# A minibinder for anaerobic ribonucleoside-triphosphate reductase-activating protein

Target sequence: MNYDRYYTHDLVNGPGIRVTLFVTGCTHACPGCYNQSTWDRKSGLPFTAQVQQELLAACEGHDGLSLSGGDPLHTANREAILELCKAFKTRYPDKNIWVWTGYLYEEVRELPVFDYVDVVIDGKYEKENPSTLPWRGSGNQRLINTGQPSSVR

Starting binder: QISWYEFKKRFQKLEDEFQDTLDKLRKAKKSGDDDELIEILRQKLKRFFSEFEEYKKFMKKNGWWQ

The two are predicted to dock like this:
């Protein structure tokens, strides 16, 4: 897995103050996507064990981990994202994980990563449908608590 | 009123500059040669935390903070 960057004082990708990882690799190609530089899964930097440890250490004293960028649930990213989520929950069992994906939750809900993810923001970005709600770029996107029906909240 | 997407874009530009400043500070500390540069970078970081508080206040006013 590769990543573009991570933020260590993020206020806008989930509640409170978070660490946010922007992975590379996306097949959705949404028009007007803010993160177009992350679409090539071969772009960015290698997400090594050292980078994972640095990112986990940066989560100390923060409210949670946010996963965004390209698509964290892109097939090429799934193994590494699962391992990161396991390591995060082992170290911080009381903190939460939020994931942004262009997939619909119904398409990916069976992935083992959802044993660890607390919230998913799903759906492709639609530039013609801006959202005024936090954490969603467009009005078609949903905020889903994992383990609840997608029509709740 | 600005959209959430426009607000997020503004904040992410600030966060990019903050991360760049952190990287510069880390490199300056490793070299150990320039206490004046280290102090300049620390003062710049203080300004970023002040701006983060202003963004937090704006989010609270708009009901975007938990």
């Amino acid at each position: 897995m590769n990543y573009d960057r991570y933020y260590t004082h993020d206020l806008v990708n989930g509640p409170g103050i978070r660490v946010t990882l922007f992975v590379t690799g996306c097949t959705h190609a949404c028009p007007g996507c803010y993160n177009q530089s992350t679409w090539d899964r071969k772009s960015g930097l290698p997400f090594t064990a050292q980078v994972q440890q640095e990112l986990l250490a940066a989560c100390e004293g923060h409210d949670g981990l946010s996963l965004s960028g390209g698509d964290p649930l892109h097939t090429a990213n799934r193994e590494a994202i699962l391992e990161l989520c396991k390591a995060f929950k082992t170290r911080y069992p009381d903190k939460n994980i939020w994931v942004w994906t262009g997939y619909l939750y119904e398409e990916v809900r069976e992935l083992p990563v959802f044993d660890y993810v607390d919230v998913v923001i799903d759906g492709k970005y639609e530039k013609e449908n801006p959202s005024t709600l936090p954490w969603r770029g467009s009005g078609n996107q949903r905020l889903i608590n994992t383990g609840q029906p997608s029509s709740v909240r | 009123q600005i959209s959430w997407y426009e607000f997020k874009k503004r904040f992410q530009k600030l966060e990019d500059e903050f991360q760049d400043t952190l990287d510069k500070l880390r490199k300056a500390k490793k070299s150990g040669d320039d206490d004046e540069l280290i102090e300049i970078l620390r003062q710049k970081l203080k300004r970023f935390f002040s701006e983060f508080e202003e963004y937090k206040k704006f989010m609270k006013k708009n009901g975007w903070w938990q």

All structures and outcomes here are computed predictions, and none has been tested experimentally.

## The second helix and the tail

The first round combines F52W and Q66N. The binder's F52, on its second helix, rests against target H9, while Q66 at the tip of the tail lies on target P15. This variant is predicted to bind less tightly than the starting design, which remains the template, the design that further swaps are made on. No reliable pose emerges. Tryptophan may be too bulky beside the histidine, but the shorter tail residue could also be responsible.

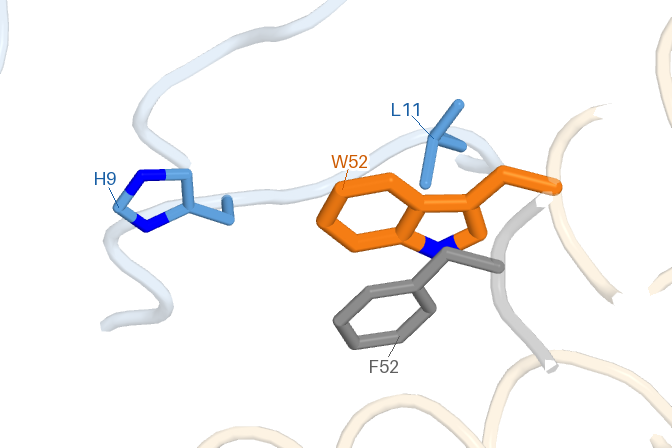
F52W beside target H9 and L11, with the old side chain in gray, the new one in orange and target residues in blue. Dashes in these pictures mark polar contacts in a single prediction; the discussion ignores those that don't recur across predictions.

## The first helix along target residues 5 to 13

Next come Q12A and D16E. Binder Q12 packs on target Y7 and shares a hydrogen bond involving backbone with it; D16 also packs and hydrogen-bonds there, and forms a salt bridge with target R5. Against the template, the pair ranks far lower for predicted binding. The binder cannot be placed with confidence. Trimming one side chain and lengthening the other may disturb their shared hold on the tyrosine.

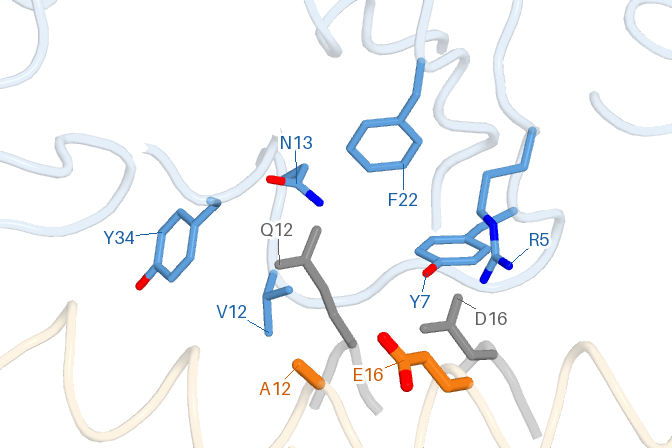
Q12A and D16E, with target residues including R5 and Y7.

Round three tries Y5R with E15N. The binder's Y5 hydrogen-bonds to the backbone of target G32 and packs on Y34 and Y125, while its E15 lies on target Y7 and H9 and bonds to the backbone of T8 and H9. Modelled binding is much like the template's, and neither swap is kept. The arginine preserves the G32 and Y34 contacts and hydrogen-bonds to Y125, whereas the asparagine retains only packing on Y7. Either the glutamate's backbone bonds matter little or gains elsewhere offset their loss.

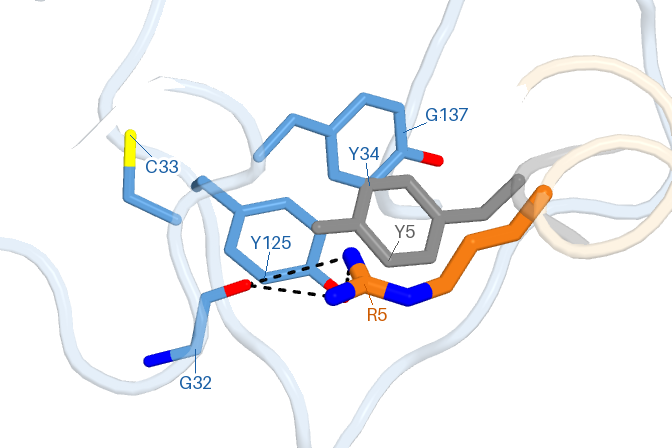
Y5R among target G32, Y34 and Y125.

Q12D and E15D put aspartates at two binder positions that touch target Y7, the second also reaching the T8 and H9 backbone. The prediction is a worse binder, so the template stands. There is no trustworthy pose to inspect. Both side chains get shorter, and the added negative charge may be unwelcome near target D10.

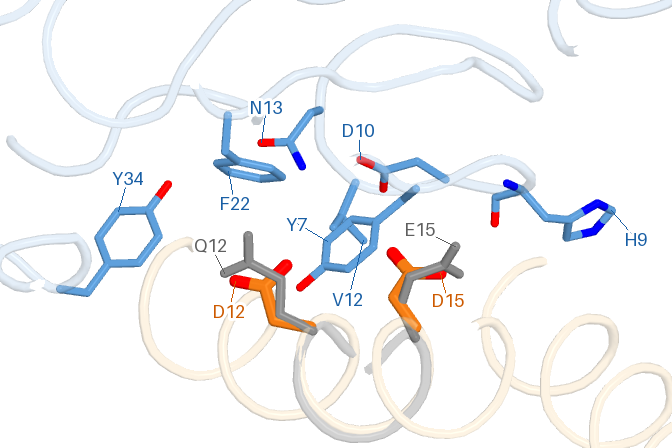
Q12D and E15D near target Y7, H9 and D10.

Round five pairs K8R with F18Y. Binder K8 packs on target V12 and hydrogen-bonds to N13, and binder F18 sits against target H9. The variant is expected to bind about as tightly as the template and is set aside. Both new residues keep the old contacts, as conservative swaps often do, and the arginine also reaches target Y34. Meanwhile, binder E15 trades its backbone bonds for a place near the like-charged target D10, which may cancel any gain.

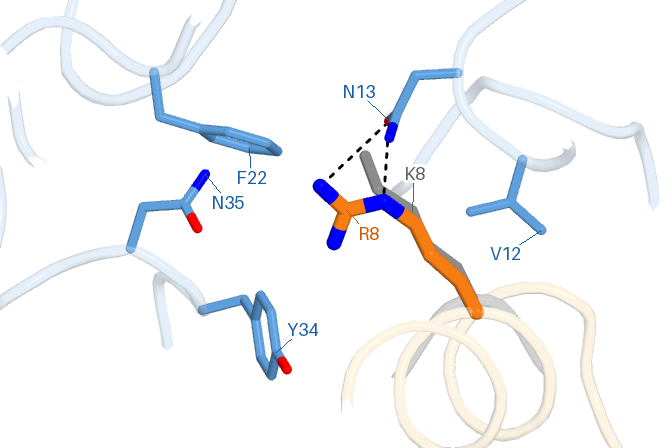
K8R beside target V12, N13 and Y34.

Q12K and F18I then change the binder's glutamine on target Y7 and its phenylalanine on target H9. This pair ranks higher for predicted binding and becomes the template. The lysine hydrogen-bonds to Y7, the isoleucine only grazes H9, and binder Q19 now packs on target R5. Yet binder K8 loses its bond to target N13, and binder E15 again settles near target D10. The contacts do not readily explain the gain, and neither swap can claim it alone.

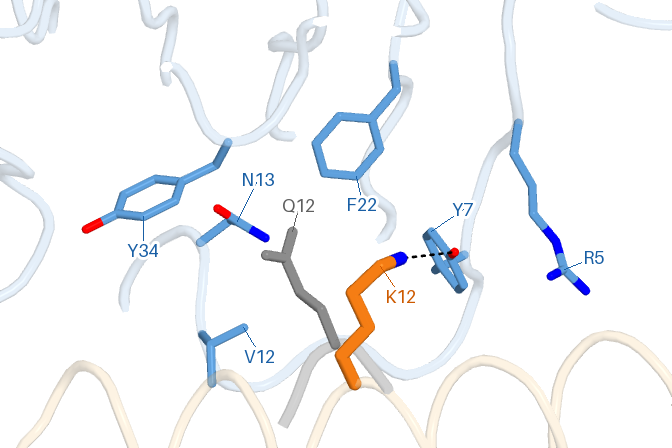
Q12K, with target residues including R5, Y7 and V12.

## The acidic positions and their surroundings

Round seven combines D16E with W65D. The binder's D16 holds target R5 and Y7 through a salt bridge, hydrogen bonds and packing, and W65 in the tail lies on target L11 and G16. The model has this variant binding far more loosely, and both swaps are dropped. No convincing pose is found. Misplacing the carboxylate or replacing a large ring with a small acid could each be costly.

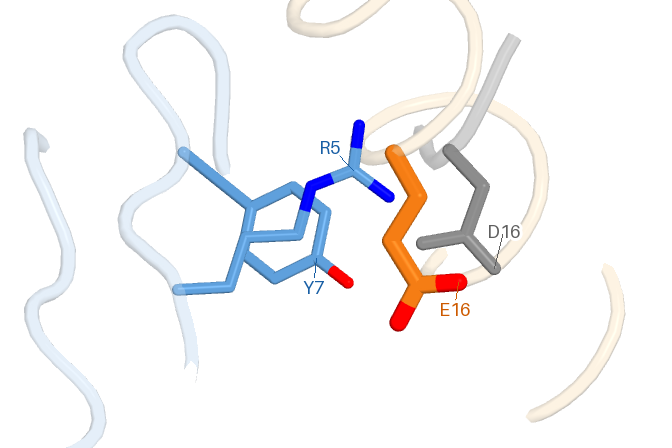
D16E near target R5 and Y7, with the variant laid onto the earlier design's pose.

W65D is tried again, removing the ring from target L11 and G16, now alongside E15Q. Binder E15 packs on target Y7 and D10, acid close to acid. The change is probably neutral for computed binding, and the template stays. Glutamine replaces the repulsion with a hydrogen bond to D10 and adds one to the target's H9 backbone, while the new aspartate merely brushes target P15 and W135. The tryptophan may be dispensable, or the glutamine may be paying for its loss.

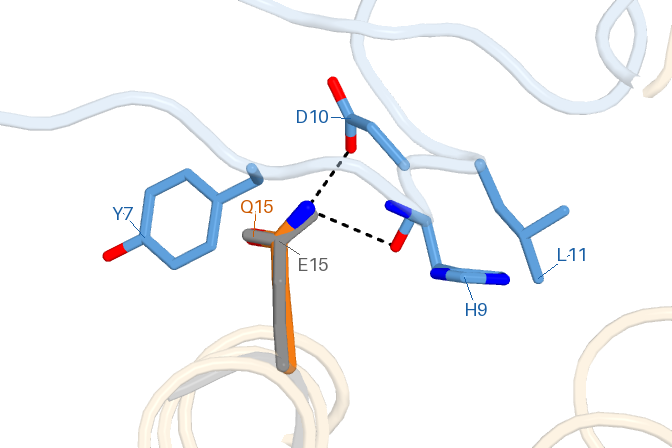
E15Q among target Y7, H9, D10 and L11.

Round nine joins E15Q, at the acid facing target D10, to L22V, at a binder leucine that only skims target T8 and H9. Predicted binding is about as tight as the template's, so neither is retained. The glutamine makes the same hydrogen bonds as before, and the valine stays at the margin by T8. Relieving the charge clash apparently does little in this setting.

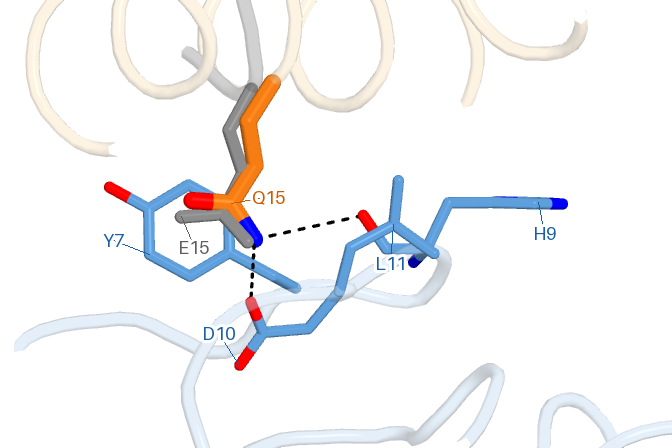
E15Q beside target H9 and D10, with Y7 and L11 also drawn.

L22V is next paired with D16E, changing that marginal leucine and the binder's aspartate on target R5 and Y7. The variant ranks far below the template for modelled binding and is discarded. Its pose is uncertain. Since L22V was tolerated with E15Q, and D16E has accompanied a large drop with every partner so far, suspicion falls on the glutamate. Its extra methylene may misalign the carboxylate in these designs.

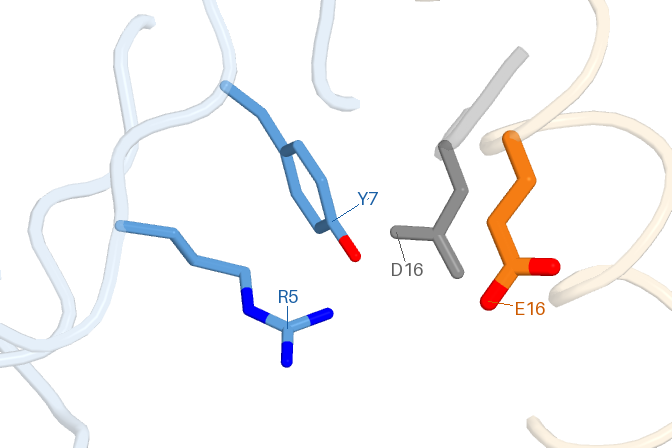
D16E with target R5 and Y7.

## Around target L11 and V12

Round eleven makes F11A and E15D. The binder's F11 spreads across target D10, L11 and V12, and its E15 lies against target Y7 and D10. The variant is predicted to bind much more loosely, leaving the template in place. No dependable pose results. Alanine probably leaves the nonpolar patch uncovered, though aspartate at 15, present in an earlier decline too, may share the blame.

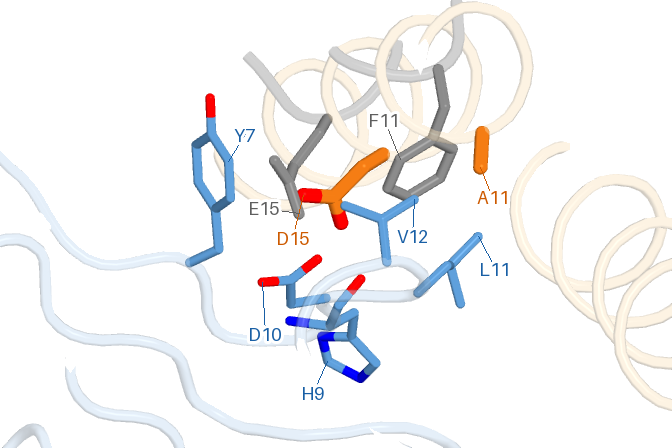
F11A and E15D against target Y7, H9, D10, L11 and V12.

K8H and F52Y follow. In the template, binder K8 packs on target V12, and binder F52 on target H9, L11 and I17. This is probably a worse binder by the prediction, and it is not kept. The histidine still meets V12; the tyrosine gains a hydrogen bond to the H9 backbone but loses I17. Along with the tryptophan trial, this suggests that position 52 has little spare room, although neither swap was tested alone.

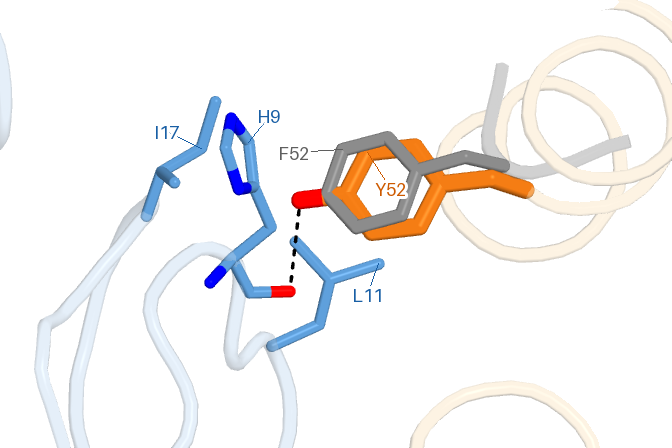
F52Y among target H9, L11 and I17.

Round thirteen tries K12M and D20N. Binder K12 hydrogen-bonds to target Y7, and binder D20 forms a salt bridge with target R5. Expected binding is about level with the template, which is retained. The methionine makes only glancing contact with target V12, as does the asparagine with R5. Both polar links seem expendable, perhaps because binder D16 already engages the same residues.

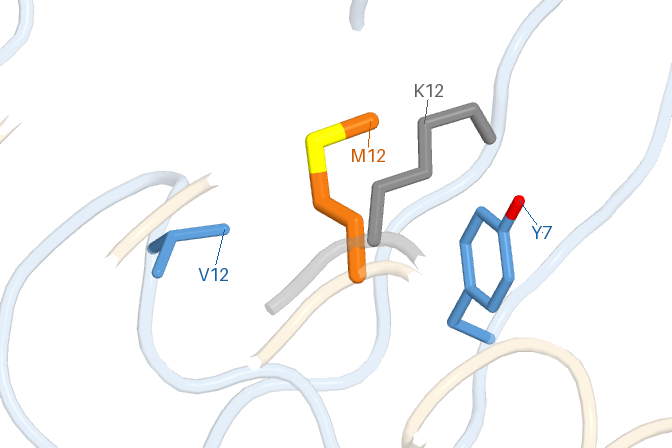
K12M near target Y7 and V12.

F11M and K30Y alter the binder's ring over target D10, L11 and V12 and a lysine that scarcely reaches target Q50. The pair ranks far lower for predicted binding and is dropped. Methionine keeps L11 and V12 but loses D10, and the tyrosine finds no lasting contact. As with alanine, the likely problem is losing a broad, rigid ring, though an effect of K30Y cannot be excluded.

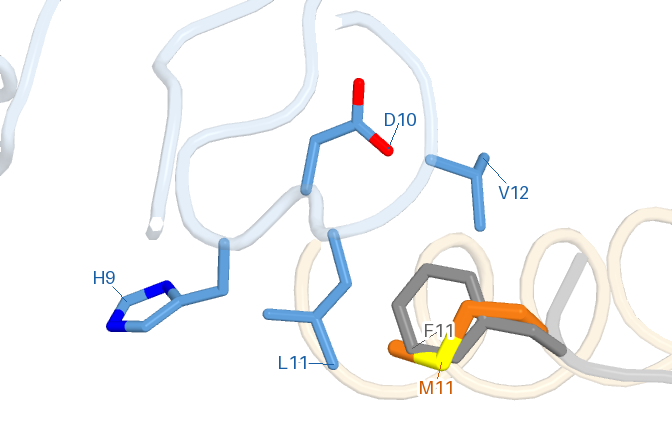
F11M over target D10, L11 and V12.

## The target loop from D10 to G16 and the strands beside it

Round fifteen combines E15Q with M59K. Binder E15 sits on target Y7 and close to D10, while M59 on the second helix packs on target L11. This variant is predicted to bind far more tightly and becomes the template. The glutamine hydrogen-bonds to D10. The lysine keeps the L11 packing and hydrogen-bonds to the target backbone at L11, G14 and G16, and binder W65 gains a backbone-to-backbone bond with G16.

Lysine suits such a site, with a hydrocarbon stem to lie on leucine and an ammonium tip to meet a loop's carbonyls. Because E15Q gave no net gain with its other partners, M59K is the likelier driver, but the two may work together.

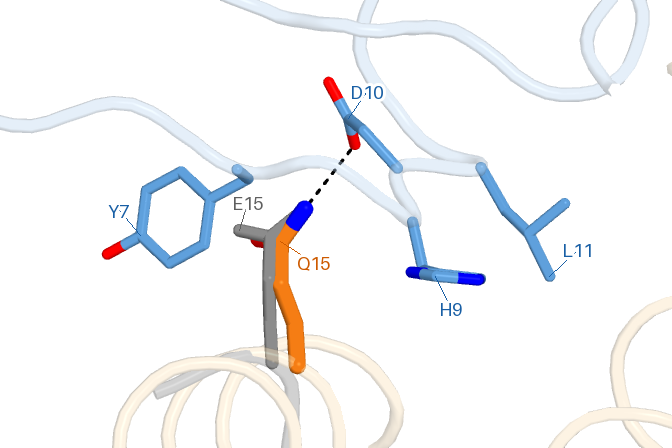
E15Q with target Y7, H9, D10 and L11.

Round sixteen makes D16E and Y55F. Binder D16 has its salt bridge to target R5 and hydrogen bond to Y7, and binder Y55 lightly touches target L11. The prediction is a roughly neutral change, so the template stands. Glutamate keeps both polar links and packs on Y7, while phenylalanine remains peripheral. D16E is therefore not always harmful. Firmer anchoring at the loop may let this template absorb the extra length, or Y55F may compensate.

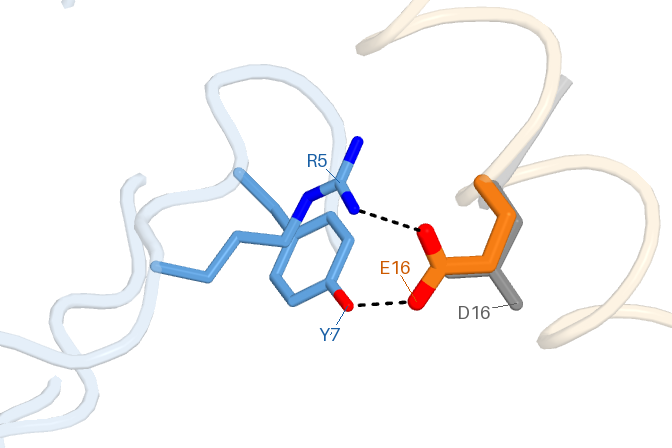
D16E beside target R5 and Y7.

## The interface as a whole

The best design carries Q12K, E15Q, F18I and M59K. It is predicted to bind far better than the start, with a confidently modelled interface.

Final binder: QISWYEFKKRFKKLQDEIQDTLDKLRKAKKSGDDDELIEILRQKLKRFFSEFEEYKKFKKKNGWWQ

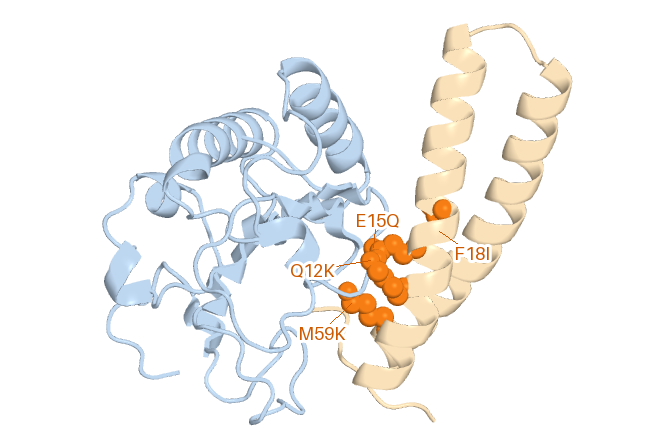
The whole final complex, with the target pale blue, the binder pale orange and the side chains that differ from the start as orange spheres.

The predictions favor a binder that covers the target's nonpolar L11 and V12 and satisfies the polar groups around them. Phenylalanine is preferred at binder position 11, across that patch, and at 52, against target H9, L11 and I17. Binder W4, F7 and K8 add packing on target V12, with W4 also reaching P134 and W135, while binder I18 and F49 flank target H9.

On the polar side, the favored combination is lysine at binder 59, bonding to the target loop's backbone, and a neutral glutamine at 15, facing target D10. An acid at binder 16 holds target R5 and Y7, with aspartate the safer choice, and binder Q19 bonds to target T8. Binder positions 5, 20 and 55 appear more forgiving.

The predictions argue against smaller or more flexible side chains at binder 11, larger rings at 52 and aspartate at 15. Each of these cautions comes from paired swaps, so it remains an inference.